Client: My target is an HTH gntR-type domain-containing protein from Actinomycetes: MSTLEPPRARYKQVAALLRDAIRRGDYAPGSTLPSQPDLAREYGLNQSSISRAVSMLQAEGWVRTEHGRGSVVLEMPTVKRVRKIDRDYRSPHGGSSYAEELTDAGLTPRTELVRWGEEAPSEEISEALQITPEDTVLVRKRHMFADEKPVQLAISHIPMQVAGSTEIAMPDTGPSGMYERLAQRGFGPVRFSEDIEVRGATAEESAFLDIAQGQPVFQVMRTAFDSEGRPVEACLNVLAALRWRLTYTWDQPR

The starting design is an 84-residue minibinder: SDVEEIQRLFREIIVRSKELIARAKERFEDGSISEETSASIQERGQSLLKFAESQLPKAKEPNEDALNDARFAKRLVKELAKEF

Folding the sequences together gives this model.
Amino acid sequence: MSTLEPPRARYKQVAALLRDAIRRGDYAPGSTLPSQPDLAREYGLNQSSISRAVSMLQAEGWVRTEHGRGSVVLEMPTVKRVRKIDRDYRSPHGGSSYAEELTDAGLTPRTELVRWGEEAPSEEISEALQITPEDTVLVRKRHMFADEKPVQLAISHIPMQVAGSTEIAMPDTGPSGMYERLAQRGFGPVRFSEDIEVRGATAEESAFLDIAQGQPVFQVMRTAFDSEGRPVEACLNVLAALRWRLTYTWDQPR
Amino acid sequence: SDVEEIQRLFREIIVRSKELIARAKERFEDGSISEETSASIQERGQSLLKFAESQLPKAKEPNEDALNDARFAKRLVKELAKEF
Repeated sequence: MSTLEPPRARYKQVAALLRDAIRRGDYAPGSTLPSQPDLAREYGLNQSSISRAVSMLQAEGWVRTEHGRGSVVLEMPTVKRVRKIDRDYRSPHGGSSYAEELTDAGLTPRTELVRWGEEAPSEEISEALQITPEDTVLVRKRHMFADEKPVQLAISHIPMQVAGSTEIAMPDTGPSGMYERLAQRGFGPVRFSEDIEVRGATAEESAFLDIAQGQPVFQVMRTAFDSEGRPVEACLNVLAALRWRLTYTWDQPR
Repeated sequence: SDVEEIQRLFREIIVRSKELIARAKERFEDGSISEETSASIQERGQSLLKFAESQLPKAKEPNEDALNDARFAKRLVKELAKEF
């Protein structure tokens, strides 16, 4: 084996060195890496090799390159956040909602309502809710935070046949949340289904989640059903896939 | 314009929501409605009020979604007013 590596392999070595520097905190989240010319001088490589190394870091979620302004270091959690699908179905008071999970982990949850109103359902939402395009839904779009860091987008859709009263439709769901409000009006969910897909983040999603545009996200469509099997909510959740782990736990059926 | 209509609707919702909250307090104090009914109307009125207050400063350009949301919120204010 030669003691020399090919020039193309050097960009991988630079990427590893920069990754390790980011991990140990030499470049704080929100700061920028040295310019690519400066990195080329520091490592004794041409700028094309540095560009490839930076592109590798961006693909891995460590940086976001901003149109000639440099590479902004992103915050990657030391341990991936966990979404436990099987646990959420029987949360004690208004669900083991996002808020309870974060509080148990010692984090401070916050949710911001960024869109609330009535609209026609998309085809995907119509199918999930078993309604027609002539029906309408209440939409509640939320930005969700842990210790003030953006972690999740959630877009709830409730059939207007369910949500059309002043007891259900209100923008503020109160301390008990939407599921308790639904339950008090005879639409309490008792069964949940989640459909999970991976896709590239949209521009809006990447801007909110503070990830590079096009980075992978989990798209999780959670549908809630009442005791009569009626879909009462379809919630589209978007999570940065490089920052989350989805965990499934179940007992062997009898 | 759509901007002026959105702004007008949210201002109307703010005024009407405040009136509903005040009226619910009055009707509890004079015995016309229960404490539970008054608190429920106040809570829902406050929800609509806070929403309209958050949306009004954002109404700076034409936005069909904002117009529809304002109309929906106004409809809910009218329905809440009927609970007296």

How does it sit?

Consultant: The structures, like every verdict on whether binding rises, falls or holds, are computed rather than measured. Binder helices 2 and 3 lie across a target strand bearing W116 and the neighbouring stretch around M170. Every residue I mention above 100 is the target's; the rest are the binder's.

L48, F51, F72, A73 and L76 cover this largely hydrophobic patch. Around it, R44, D69 and R75 form salt bridges with E167, R115 and E118, respectively.

Client: What does E83H do?

Consultant: It is predicted to weaken binding. On helix 3, E83 hydrogen-bonds to T166, while histidine makes no lasting contact. That bond may be worth more than relief from the nearby negative charge of E167.

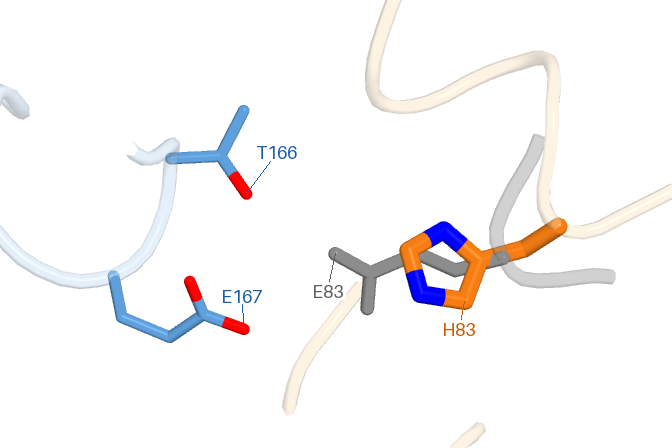
E83H near target T166 and E167, with the old side chain gray, the new one orange and target residues blue. Throughout, dashed lines are the polar contacts of just the one model drawn; the discussion ignores those that don't recur across predictions.

Client: And L48W?

Consultant: Computed binding goes down sharply. L48, on helix 2, rests against M170, and the variant has no reliable placement on the target. Tryptophan is probably too bulky for this space.

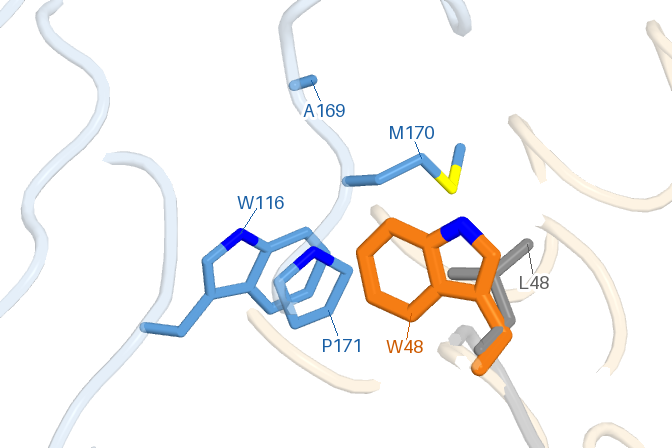
L48W, overlaid on the earlier design's pose, with target W116, A169, M170 and P171.

Client: How about L80I?

Consultant: Predicted binding is about the same. Leucine on helix 3 only grazes T166, whereas isoleucine lies against T166 and M170. Elsewhere, E43 pairs with R181 and L48 reaches W116, but E83 loses its hydrogen bond, so the changes may cancel. The starting design remains the parent sequence.

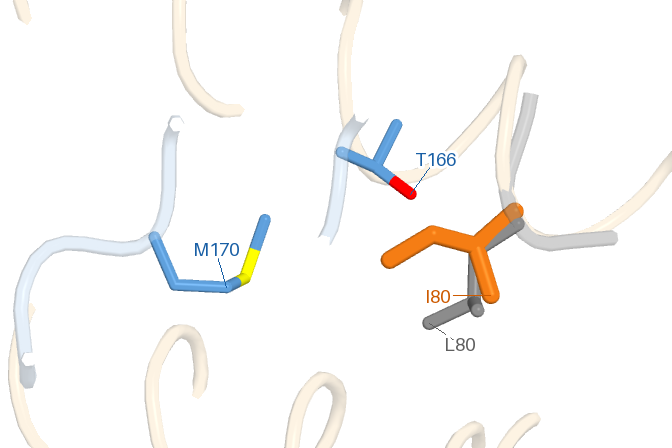
L80I beside target T166 and M170.

Client: What happens with R44I?

Consultant: This variant is expected to be a much weaker binder. From helix 2, R44 touches M170, hydrogen-bonds to T166 and pairs with E167. Isoleucine can supply neither polar interaction, which may be why no convincing bound arrangement emerges.

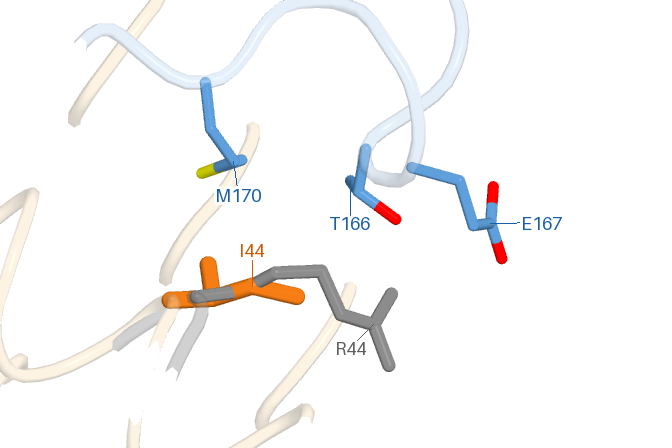
R44I, overlaid on the earlier design's pose, with target T166, E167 and M170.

Client: And S47V?

Consultant: The swap is predicted to diminish binding. S47, on helix 2, touches M170 and hydrogen-bonds to the backbone of D172. Valine meets M170, P171 and D172, and E43 gains a salt bridge to R181, but these apparently cannot replace the hydroxyl's bond.

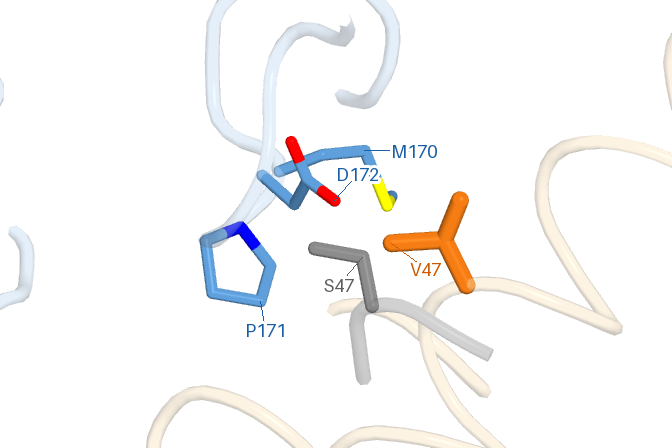
S47V with target M170, P171 and D172.

Client: What about F51I?

Consultant: Computed binding goes down. Both side chains reach from helix 2 to W116 and P171, so the contacts alone don't explain it. Isoleucine, which branches close to the backbone, may fit those rings less well.

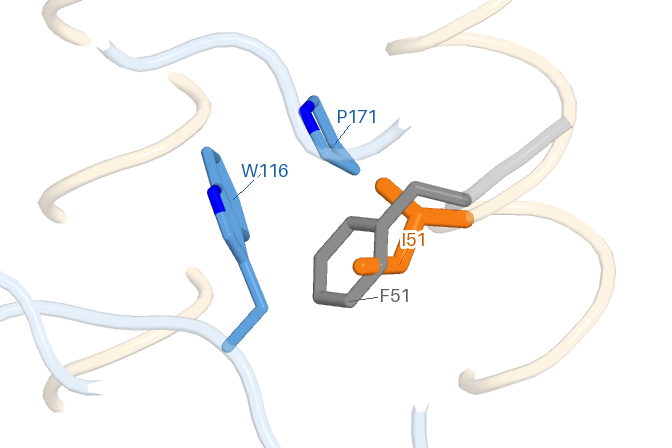
F51I beside target W116 and P171.

Client: How does D65W fare?

Consultant: Expected binding hardly changes. Either residue on helix 3 leans on R115. The salt bridge from D69 to R115 disappears while one from E43 to R181 appears, and the large ring brings no evident net benefit.

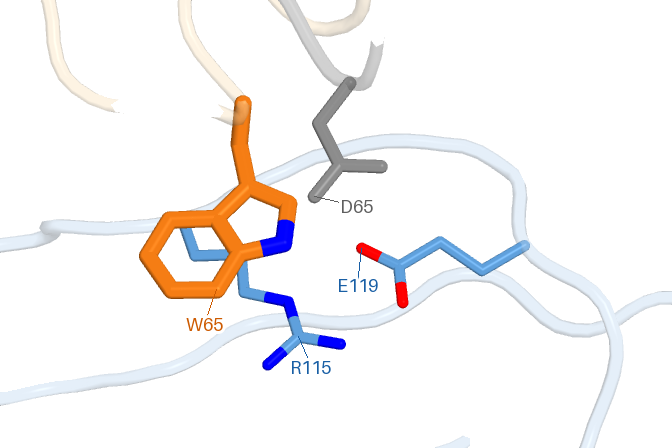
D65W with target R115 and E119.

Client: And F72Y?

Consultant: It is predicted to weaken binding greatly. F72, on helix 3, nestles among W116, G117, E118, L138, M160 and A169, and the variant cannot be placed with confidence. Tyrosine adds only a hydroxyl, but this snug, mostly nonpolar pocket probably offers it neither room nor a partner.

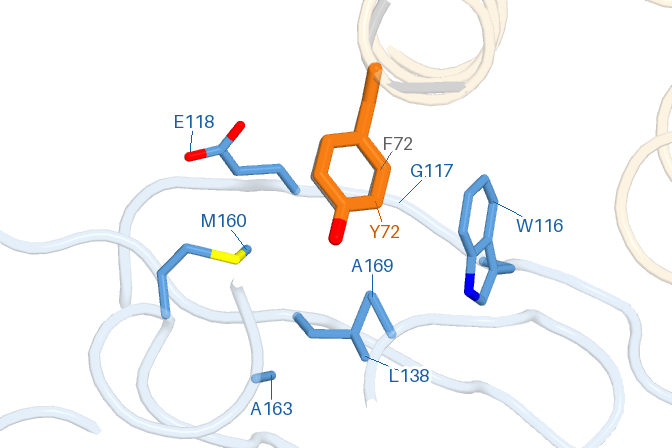
F72Y, overlaid on the earlier design's pose, with target W116, G117, E118, L138, M160, A163 and A169.

Client: What does E43W do?

Consultant: This swap is predicted to boost binding. In the parent sequence, E43 on helix 2 has no persistent contact. Tryptophan spreads over E167, M170, D172, T173 and R181, plausibly covering surface that was left unused.

The surroundings adjust too. S40 hydrogen-bonds to E167, R44 moves its hydrogen bond from T166 to the backbone of S165, and L76 reaches S165. E83 loses both its bond to T166 and its proximity to the like-charged E167. The E43W variant becomes the parent sequence.

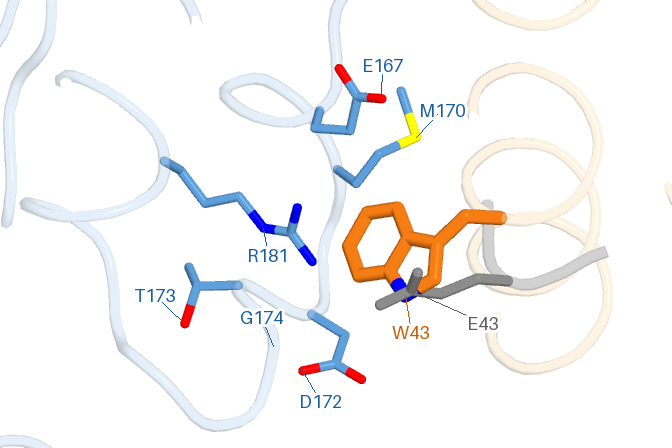
E43W with target E167, M170, D172, T173, G174 and R181.

Client: And L80I on this parent sequence?

Consultant: Computed binding goes up. Here leucine has no stable contact, while isoleucine brushes S165 and M170, and binder E79 leaves S165. Such light touches don't fully explain the gain. Since the same swap was neutral earlier, its value seems to depend on the adjustments accompanying W43. The parent sequence now carries E43W+L80I.

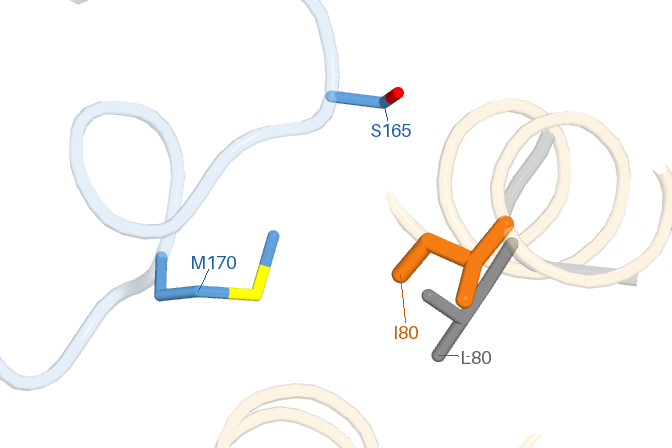
L80I beside target S165 and M170.

Client: How about S47I?

Consultant: That variant is expected to be a weaker binder. Like valine, isoleucine contacts M170, P171 and D172 but cannot make serine's hydrogen bond to the backbone. W43 also loses touch with D172, and D69 trades its R115 salt bridge for contact with W116. Both swaps suggest that this position suits a small hydrogen-bonding residue.

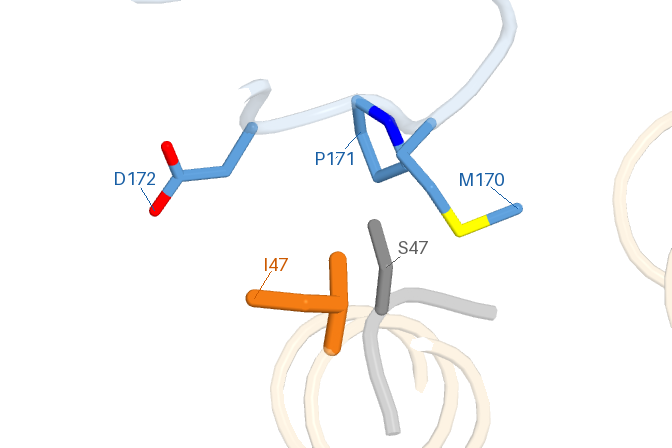
S47I with target M170, P171 and D172.

Client: What about I13V?

Consultant: Computed binding stays about level. This position is on helix 1, and neither residue makes sustained contact with the target, so trimming a carbon seems to matter little.

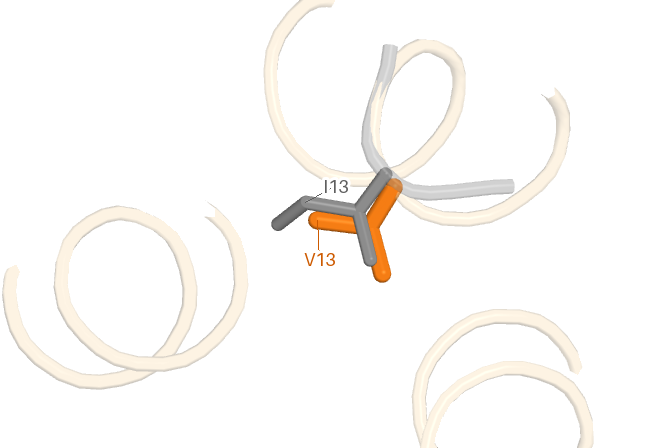
I13V, with no target residue close enough to be drawn.

Client: And W43F?

Consultant: It is predicted to roughly preserve binding. Phenylalanine keeps E167, D172, T173 and R181, giving up M170 and adding G174. S40 loses a hydrogen bond to R185 and L76 leaves A169, yet the smaller ring appears to cover enough. The parent sequence keeps W43.

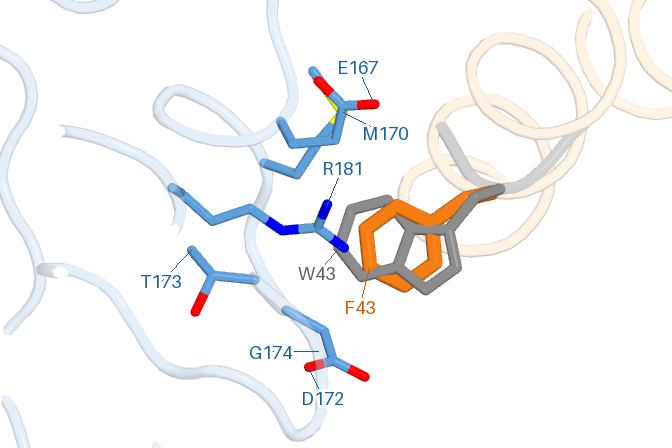
W43F with target E167, M170, D172, T173, G174 and R181.

Client: What happens with F51L?

Consultant: The variant is expected to bind about as well. Leucine still meets W116 and P171, although L48 slips off P171 and L76 off A169. An aromatic ring therefore seems unnecessary here. Isoleucine's problem may have been shape, though that swap was made in a different parent sequence.

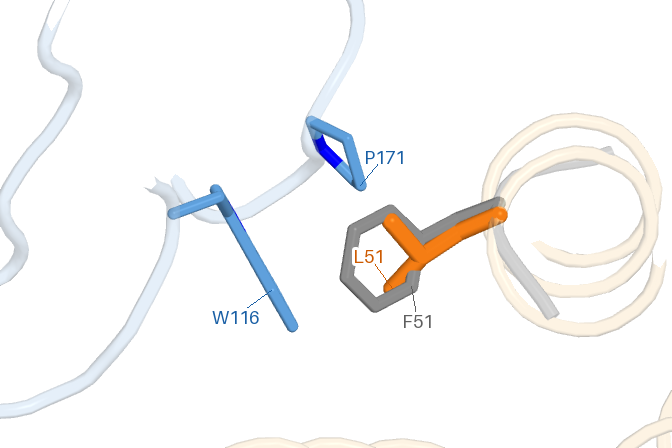
F51L beside target W116 and P171.

Client: And F51Y?

Consultant: There is little change in computed binding. Tyrosine retains the contacts with W116 and P171. Presumably its hydroxyl has room here that it lacks at position 72. F51 stays.

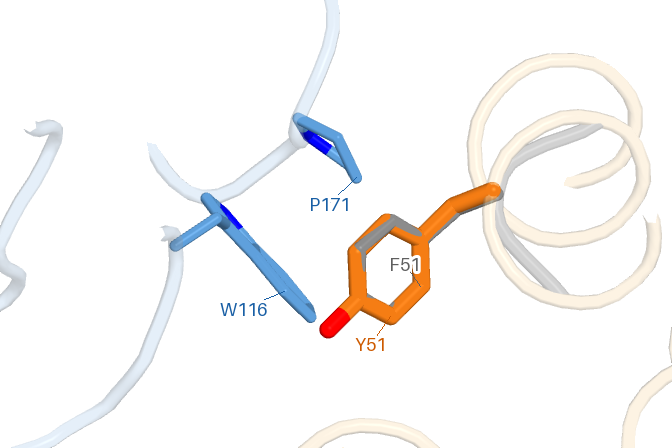
F51Y beside target W116 and P171.

Client: How does W43Y fare?

Consultant: Predicted binding holds roughly steady. Tyrosine lies against E167 and R181 and hydrogen-bonds to R181 and the backbone of D172, perhaps compensating for its smaller surface. Meanwhile, R44 is no longer near the like-charged R185, and L76 loses A169. The swap is not carried forward.

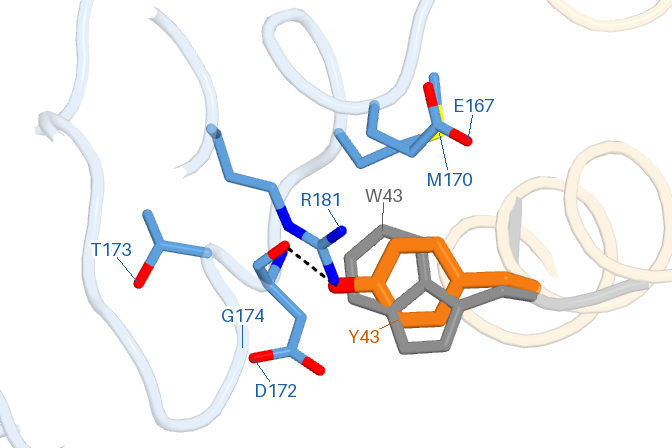
W43Y with target E167, M170, D172, T173, G174 and R181.

Client: What about D65Q?

Consultant: It is expected to leave binding much as it is. D65 has no lasting contact in this parent sequence. Glutamine reaches R115, but D69 loses its salt bridge there and W43 loses D172. As with D65W, engaging R115 from this position may come at D69's expense.

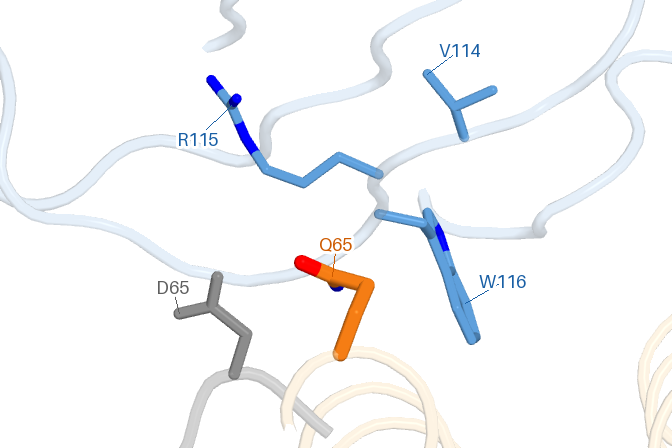
D65Q with target V114, R115 and W116.

Client: Which design ranks highest overall?

Consultant: The E43W+L80I variant, which has a confidently modelled interface and is expected to be a much stronger binder than the starting design: SDVEEIQRLFREIIVRSKELIARAKERFEDGSISEETSASIQWRGQSLLKFAESQLPKAKEPNEDALNDARFAKRLVKEIAKEF

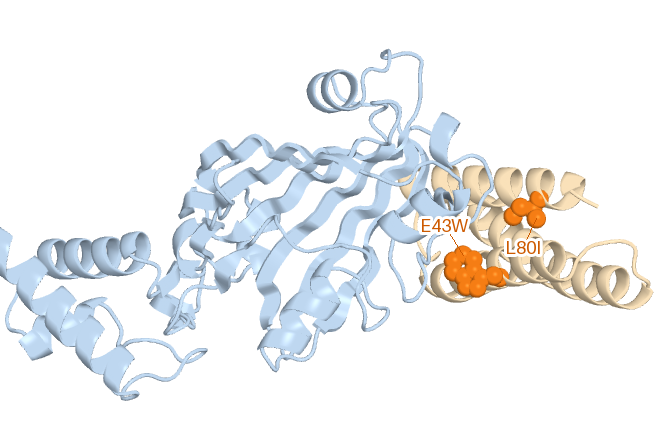
The whole final complex, with the target pale blue, the binder pale orange and the side chains of E43W+L80I as orange spheres.

Client: So what does this target want from a binder?

Consultant: The predictions favor a closely fitted hydrophobic face over target W116, M170 and P171, built from L48, F51, F72, A73 and L76. Position 51 accepts phenylalanine, leucine or tyrosine. Beside that face, they favor an aromatic ring at 43 against E167 and R181, with tryptophan, phenylalanine and tyrosine ranking alike. With W43 present, isoleucine is preferred to leucine at 80.

They also favor keeping the polar anchors, R44 by S165 and T166, and S47 at the backbone of D172. D69 and R75 provide salt bridges to R115 and E118, though neither was swapped. The changes at 13 and 65 make little predicted difference.

Above all, the predictions argue against tryptophan at 48, tyrosine at 72 and isoleucine at 44. Less severely, they disfavor valine or isoleucine at 47 and, at least in the starting design, isoleucine at 51 and histidine at 83.